The target is human nicotinamide riboside kinase 1.

Target sequence: MKTFIIGISGVTNSGKTTLAKNLQKHLPNCSVISQDDFFKPESEIETDKNGFLQYDVLEALNMEKMMSAISCWMESARHSVVSTDQESAEEIPILIIEGFLLFNYKPLDTIWNRSYFLTIPYEECKRRRSTRVYQPPDSPGYFDGHVWPMYLKYRQEMQDITWEVVYLDGTKSEEDLFLQVYEDLIQELAKQKCLQVTA

Starting minibinder sequence: SREELERRLAELEAARAEADDGYWEREVAINEEAERRMRGLGGRGKREVRREAKAEVREEFMRLLAAFEEIQRQIREVEEALERLAQ

All structures and binding effects here are computed estimates that only experiments could confirm.

## Mutant 1

Problem: Could E27Y, K54Y and F61W in the binder weaken its interaction with the target?

Solution: Yes, they are predicted to weaken it, so the starting design remains our baseline, the best design so far. The mutations place large aromatic side chains on both helices. Neither design can be reliably positioned on the target, so contacts cannot explain the decline.

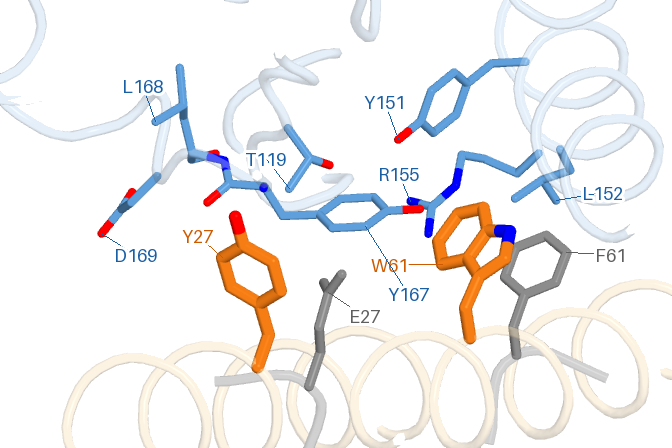
Binder mutations F61W and E27Y, with old side chains in gray, new ones in orange, and target residues including Thr119, Leu152, Arg155 and Tyr167 in blue. Dashes in these pictures mark polar contacts in a single prediction; only those that persist from model to model count as bonds in the text.

## Mutant 2

Problem: Could R16Q, D21H, E27Y and F68W boost binding to the target?

Solution: No, they are expected to reduce it, and the baseline stays. The binder's first helix gives up three charged side chains, while its second gains a larger ring. There is still no dependable model of the complex from which to read a cause.

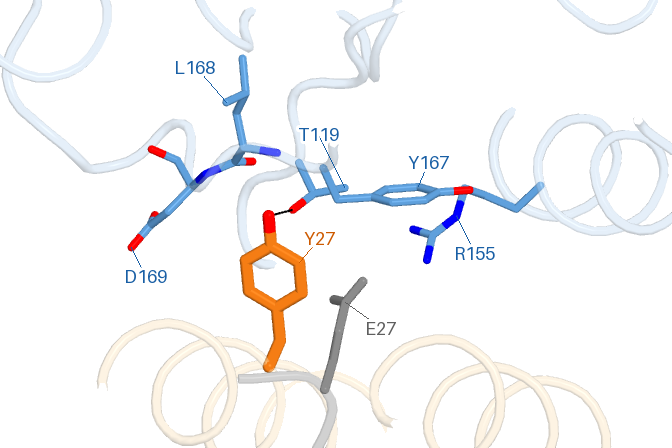
Binder mutation E27Y with target residues Thr119, Arg155, Tyr167, Leu168 and Asp169.

## Mutant 3

Problem: In which direction does affinity for the target move with W24S?

Solution: Slightly downward, by prediction, so the mutation is dropped. Serine removes a broad aromatic surface from the binder's first helix, but with both placements uncertain, we cannot say what that surface touches.

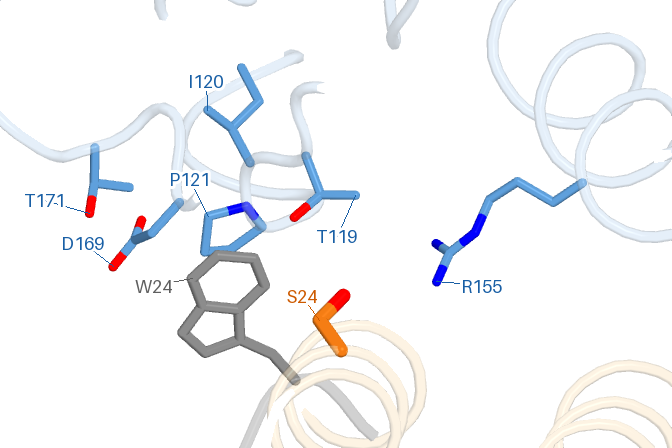
Binder mutation W24S with target residues including Thr119, Ile120 and Pro121.

## Mutant 4

Problem: Would the M62N mutant bind the target less well than the baseline?

Solution: No, it is predicted to bind far better, and it becomes the baseline. The binder now takes a well-defined position, with Asn62 on its second helix hydrogen bonding to target Gln159. A short polar amide plausibly suits this neighbor better than a greasy methionine does. Still, that bond need not be the cause of so large a gain, since removing methionine may be what counts.

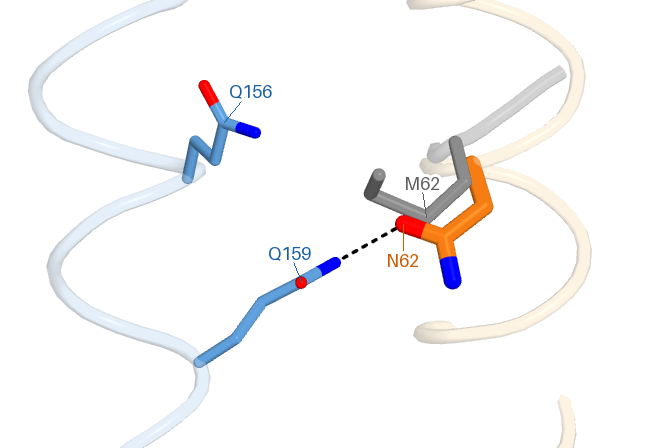
Binder mutation M62N with target residues Gln156 and Gln159.

## Mutant 5

Problem: Do A17M, D20V, F61Y and F68M confer improved recognition of the target?

Solution: No, modelled recognition worsens greatly, and we keep the baseline. There, binder Ala17 and Asp20 rest against target Tyr122, and Asp20 also packs against and hydrogen bonds to target Trp148. Binder Phe61 and Phe68 both lie on target Leu152. The mutant has no reliable placement. Valine's side chain cannot hydrogen bond and methionine may crowd the alanine site, but no single mutation can be blamed.

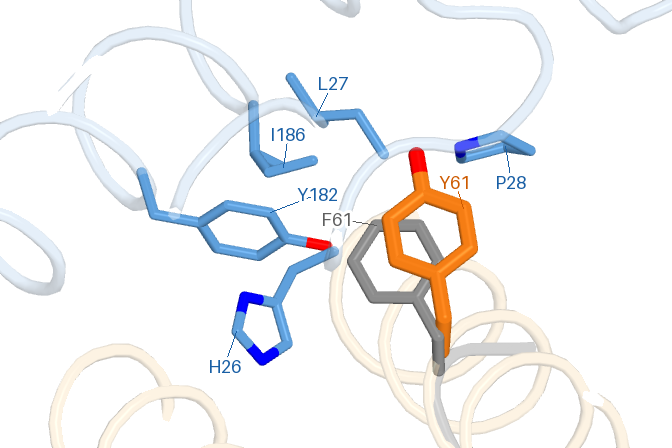
Binder mutation F61Y, with the old binder laid onto the new pose, and target residues His26, Leu27, Pro28, Tyr182 and Ile186.

## Mutant 6

Problem: Could E27W, R58N, F61I and R76Q weaken the interaction?

Solution: Unlikely; its computed strength is similar, and the baseline stands. Binder positions 27 and 58 lose their salt bridges to target Arg155 and Asp160, respectively. Binder Ile61 still meets target Arg155 but no longer Leu152 or Gln156, and binder Gln76 only grazes the target. In exchange, binder Trp27 spreads over target Thr119 and Tyr167 through Asp169, which may offset the losses.

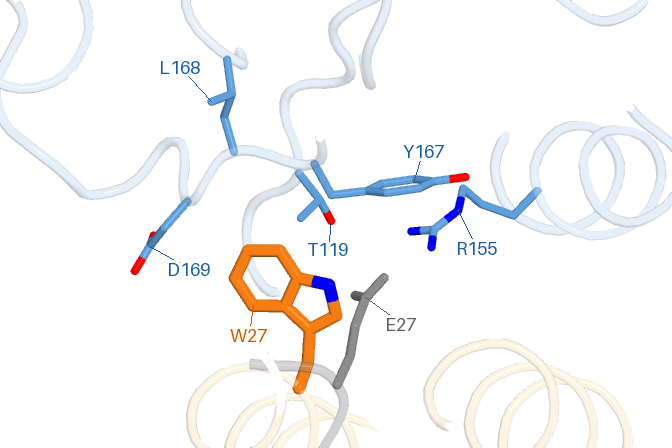
Binder mutation E27W with target residues Thr119, Arg155, Tyr167, Leu168 and Asp169.

## Mutant 7

Problem: Could D20N, W24H and R50K tighten the binder's hold on the target?

Solution: Yes, a large boost is predicted, and all three enter the baseline. Binder Asn20 keeps the aspartate's contacts with target Tyr122 and Trp148. Binder His24 still covers target Thr119 through Pro121, though without the hydrogen bond to Thr119, and binder Lys50 preserves the salt bridge to target Glu164. Nearby, binder Arg16 and Asp21 gain contacts with target Tyr122. A neutral amide may be easier than a carboxylate to bury against aromatic rings, although D20N is not tested alone.

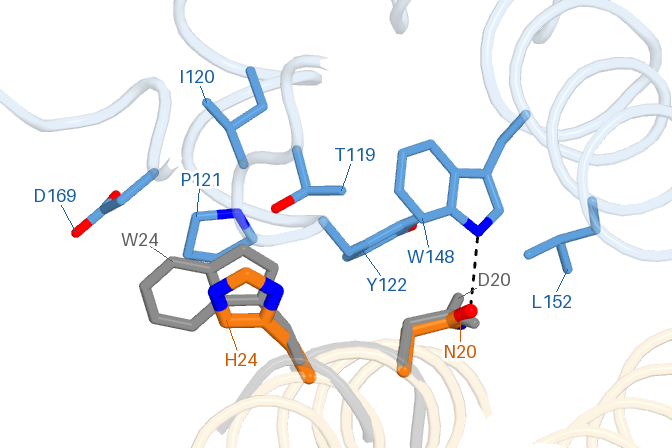
Binder mutations W24H and D20N with target residues including Thr119, Pro121, Tyr122 and Trp148.

## Mutant 8

Problem: Which way does affinity move with R16K, Y23F, F68V and Q72E?

Solution: Predicted affinity stays about level, so nothing is carried forward. Binder Lys16 retains the salt bridge to target Asp144, while binder Glu72 loses the hydrogen bond to that residue's backbone. The binder's small Val68 gives up packing against target Trp148 and Pro149 and only brushes Leu152. Binder Phe23 settles against target Arg155, perhaps compensating.

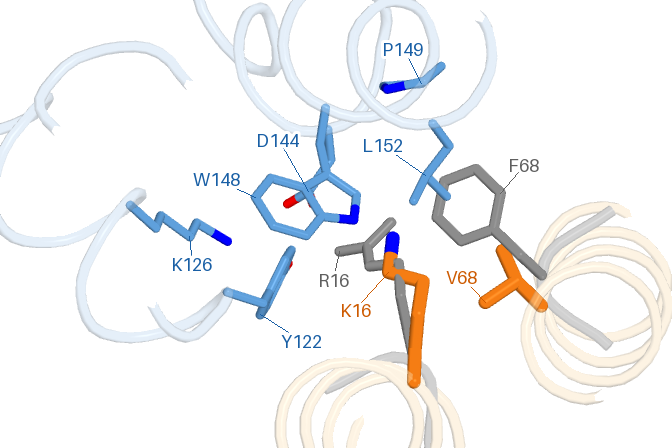
Binder mutations R16K and F68V with target residues including Tyr122, Asp144, Trp148 and Leu152.

## Mutant 9

Problem: Would the F68Y mutant bind less well than the baseline?

Solution: No, it is expected to bind about as well, and the baseline is unchanged. Either ring covers target Trp148, Pro149 and Leu152, so the added hydroxyl seems tolerated. Elsewhere, binder Tyr23 and His24 gain hydrogen bonds as binder Arg16 loses its bonds to target Tyr122 and Asp144, possibly an even trade.

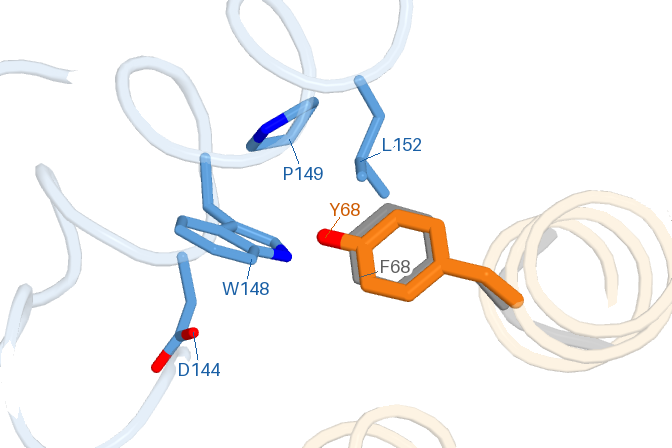
Binder mutation F68Y with target residues Asp144, Trp148, Pro149 and Leu152.

## Mutant 10

Problem: Do A17S, N20H and N62R improve recognition of the target?

Solution: No, predicted recognition is far worse, and the set is discarded. In the baseline, binder Ala17 sits against target Tyr122 and Glu123, binder Asn20 hydrogen bonds to target Trp148, and binder Asn62 now only skims target Gln159. The mutant finds no convincing position. Histidine may fit poorly in the asparagine's place, though the other mutations could contribute.

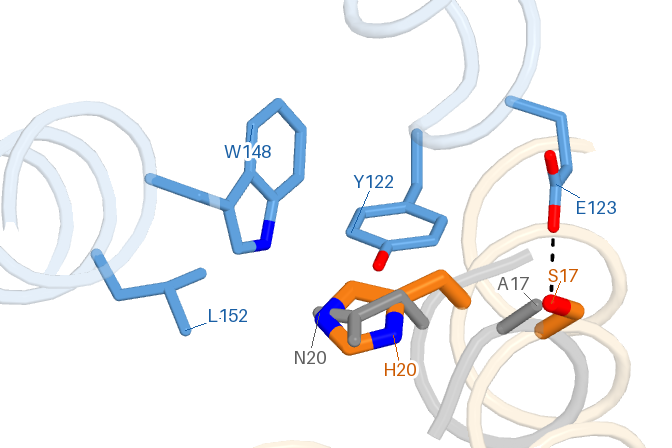
Binder mutations N20H and A17S with target residues Tyr122, Glu123, Trp148 and Leu152.

## Mutant 11

Problem: Could N20W, E27M, K54L and L65W weaken the interaction?

Solution: Yes, severely, according to the prediction, so the baseline holds. Methionine cannot reproduce binder Glu27's salt bridge to target Arg155, nor leucine binder Lys54's hydrogen bond to the backbone of target Ile161. Tryptophan may be too bulky where binder Asn20 meets target Tyr122 and Trp148, or where binder Leu65 meets target Leu152 and Gln156. These remain inferences, as the mutant's placement is uncertain.

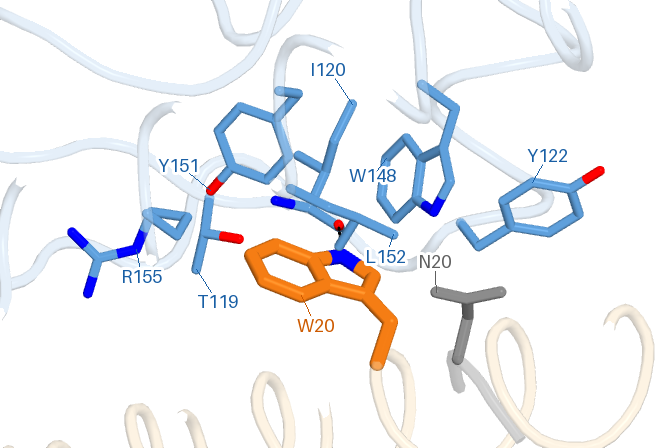
Binder mutation N20W with target residues including Tyr122, Trp148, Tyr151 and Leu152.

## Mutant 12

Problem: Could D21R, V28L and K54R boost binding?

Solution: No, computed binding falls sharply, and we retain the baseline. In it, binder Asp21 lies against target Pro121 and hydrogen bonds to the backbone of target Tyr122. Binder Lys54 bonds to target Ile161, while binder Val28 makes no lasting contact. The mutant cannot be placed with confidence. D21R is a reasonable suspect, since it reverses a charge and lengthens a closely packed side chain.

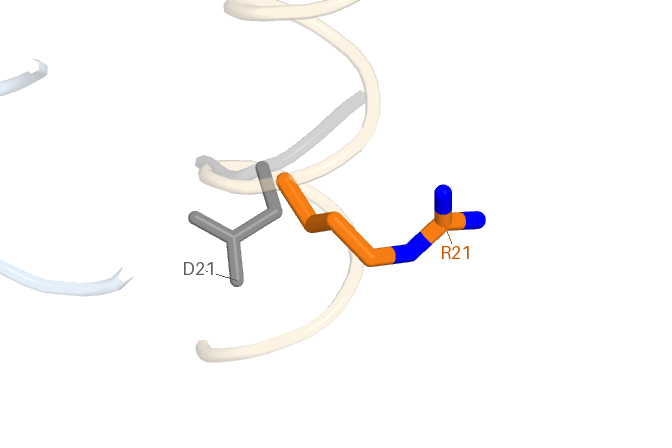
Binder mutation D21R, with the old binder laid onto the new pose and no target residue near enough to draw.

## Mutant 13

Problem: Where does affinity go with D21R, H24Y, F68L and Q72N?

Solution: Steeply downward in the model, so none is kept. Binder Arg21 forms a salt bridge with target Glu123 but surrenders the aspartate's packing and backbone hydrogen bond. Binder Tyr24 retains only target Pro121, binder Leu68 scarcely reaches target Leu152, and the shorter binder Asn72 lets go of target Asp144. The new charge pair apparently cannot repay these combined losses.

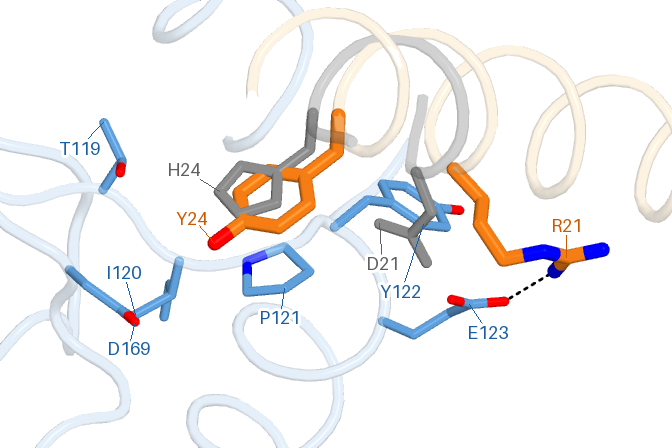
Binder mutations H24Y and D21R with target residues including Thr119, Pro121, Tyr122 and Glu123.

## Mutant 14

Problem: Would a mutant with A19L, H24W, K54R and N62R bind less well than the baseline?

Solution: No, about as well by prediction, which leaves the baseline in place. Binder Trp24 regains its hydrogen bond to target Thr119 and extends to Asp169 and Thr171. Binder Arg54 bonds to the target backbone at Gln159 as well as Ile161. Binder Leu19 and Arg62 make no persistent contact. K54R and N62R are thus tolerated here, hinting that their companions drive the declines in mutants 10 and 12.

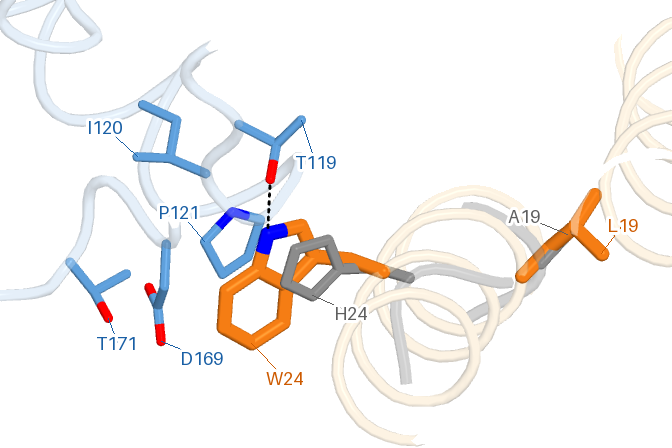
Binder mutations H24W and A19L with target residues Thr119, Ile120, Pro121, Asp169 and Thr171.

## Mutant 15

Problem: Do Y23F, E35K, L64M and F68Y confer improved recognition?

Solution: Yes, predicted recognition improves slightly, and this mutant becomes the baseline. Like their predecessors, binder Phe23 and Met64 only graze target Arg155 and Leu152, respectively. Binder Lys35 newly brushes target Gln180, while binder Tyr68 keeps target Trp148 and Leu152 but loses Pro149. These small shifts do not clearly explain the gain.

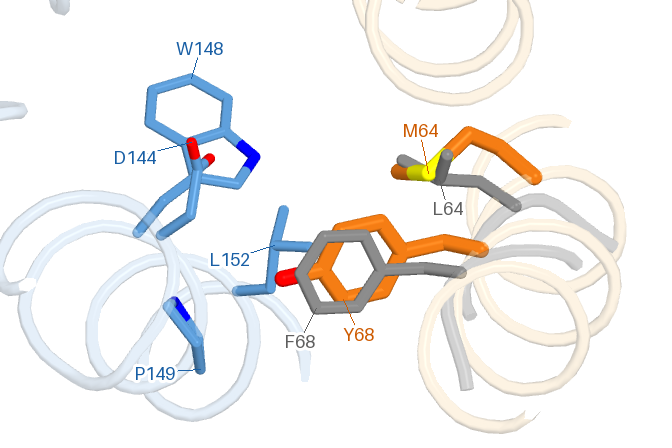
Binder mutations F68Y and L64M with target residues Asp144, Trp148, Pro149 and Leu152.

## Mutant 16

Problem: Could R16Y, E27Y, Y68L and Q72K weaken the interaction?

Solution: Yes, it is expected to weaken greatly, and the baseline stays. Binder Tyr16 lies against target Tyr122, and binder Tyr27 against target Thr119 and Tyr167, but the salt bridges to target Asp144 and Arg155 are gone. Binder Leu68 loses most of the ring's packing, and binder Lys72 drops the bond to target Asp144's backbone. Mutants 6 and 8 absorb some similar losses, so their accumulation may be what hurts.

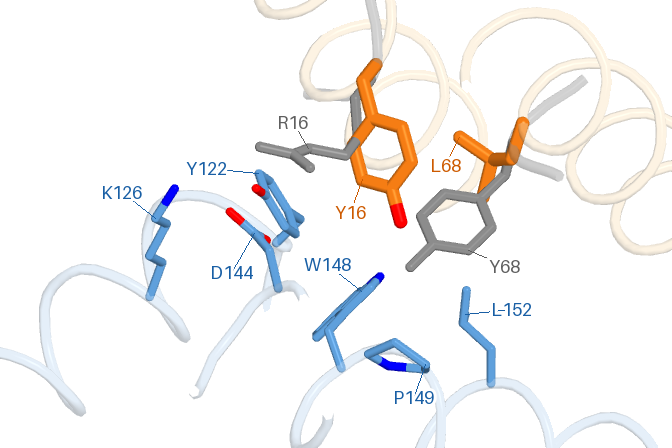
Binder mutations R16Y and Y68L with target residues including Tyr122, Asp144, Trp148 and Leu152.

## Mutant 17

Problem: Could H24W, K35E, R44E and N62R strengthen binding?

Solution: No, modelled binding stays roughly level, and the set is not adopted. Binder Trp24 adds hydrogen bonding to target Thr119 and packing against Asp169 and Thr171. Against that, binder position 62 loses its hydrogen bond to target Gln159, and binder Arg58 its salt bridge to target Asp160. Neither new glutamate engages the target steadily. The gains and losses may cancel.

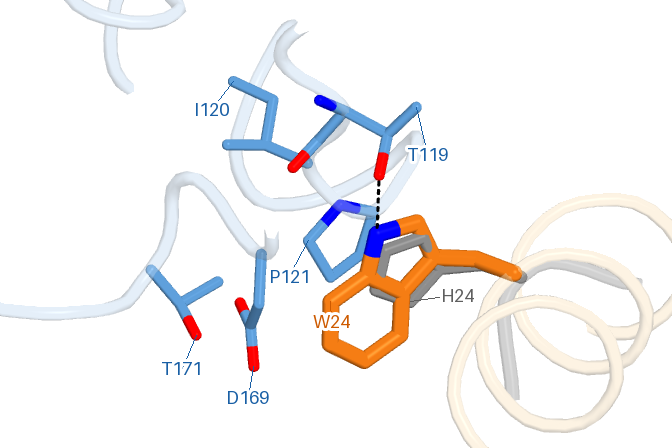
Binder mutation H24W with target residues Thr119, Ile120, Pro121, Asp169 and Thr171.

## What the target wants

The best design overall is mutant 15, which carries D20N, Y23F, W24H, E35K, R50K, M62N, L64M and F68Y. It has a confidently modelled interface and is predicted to bind far better than the start.

Final sequence: SREELERRLAELEAARAEANDGFHEREVAINEEAKRRMRGLGGRGKREVKREAKAEVREEFNRMLAAYEEIQRQIREVEEALERLAQ

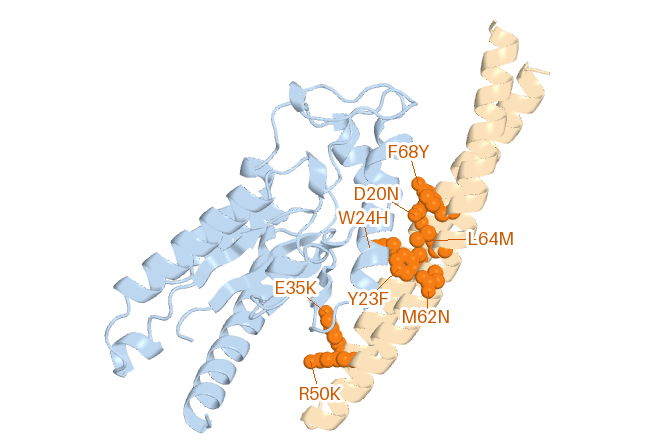
The final complex, with the target in pale blue, the binder in pale orange and side chains that differ from the start as orange spheres.

On the binder's first helix, the predictions favor compact side chains around target Tyr122: Ala17, Asp21 bonding to its backbone, and Asn20 reaching target Trp148. Histidine or tryptophan at binder position 24 covers target Thr119 through Pro121. A positive residue at binder position 16 pairs with target Asp144, and binder Glu27 with target Arg155, though one mutant tolerates tryptophan there.

On the second helix, the favored design lays Phe61, Leu65 and an aromatic residue at 68 around target Leu152. Polar binder residues flank this patch: Lys50 and Arg58 pair with target Glu164 and Asp160, while Lys54 and Gln72 bond to the target backbone. M62N gives the only large predicted gain traceable to one mutation. Because arginine is also tolerated there in some combinations, being polar may matter more than bonding to target Gln159.

The predictions disfavor methionine at binder position 62, bulky or nonpolar replacements at 20, arginine at 21, and stripping several salt bridges and packing contacts at once. All but the first of these warnings come from combined mutations, so they are less certain.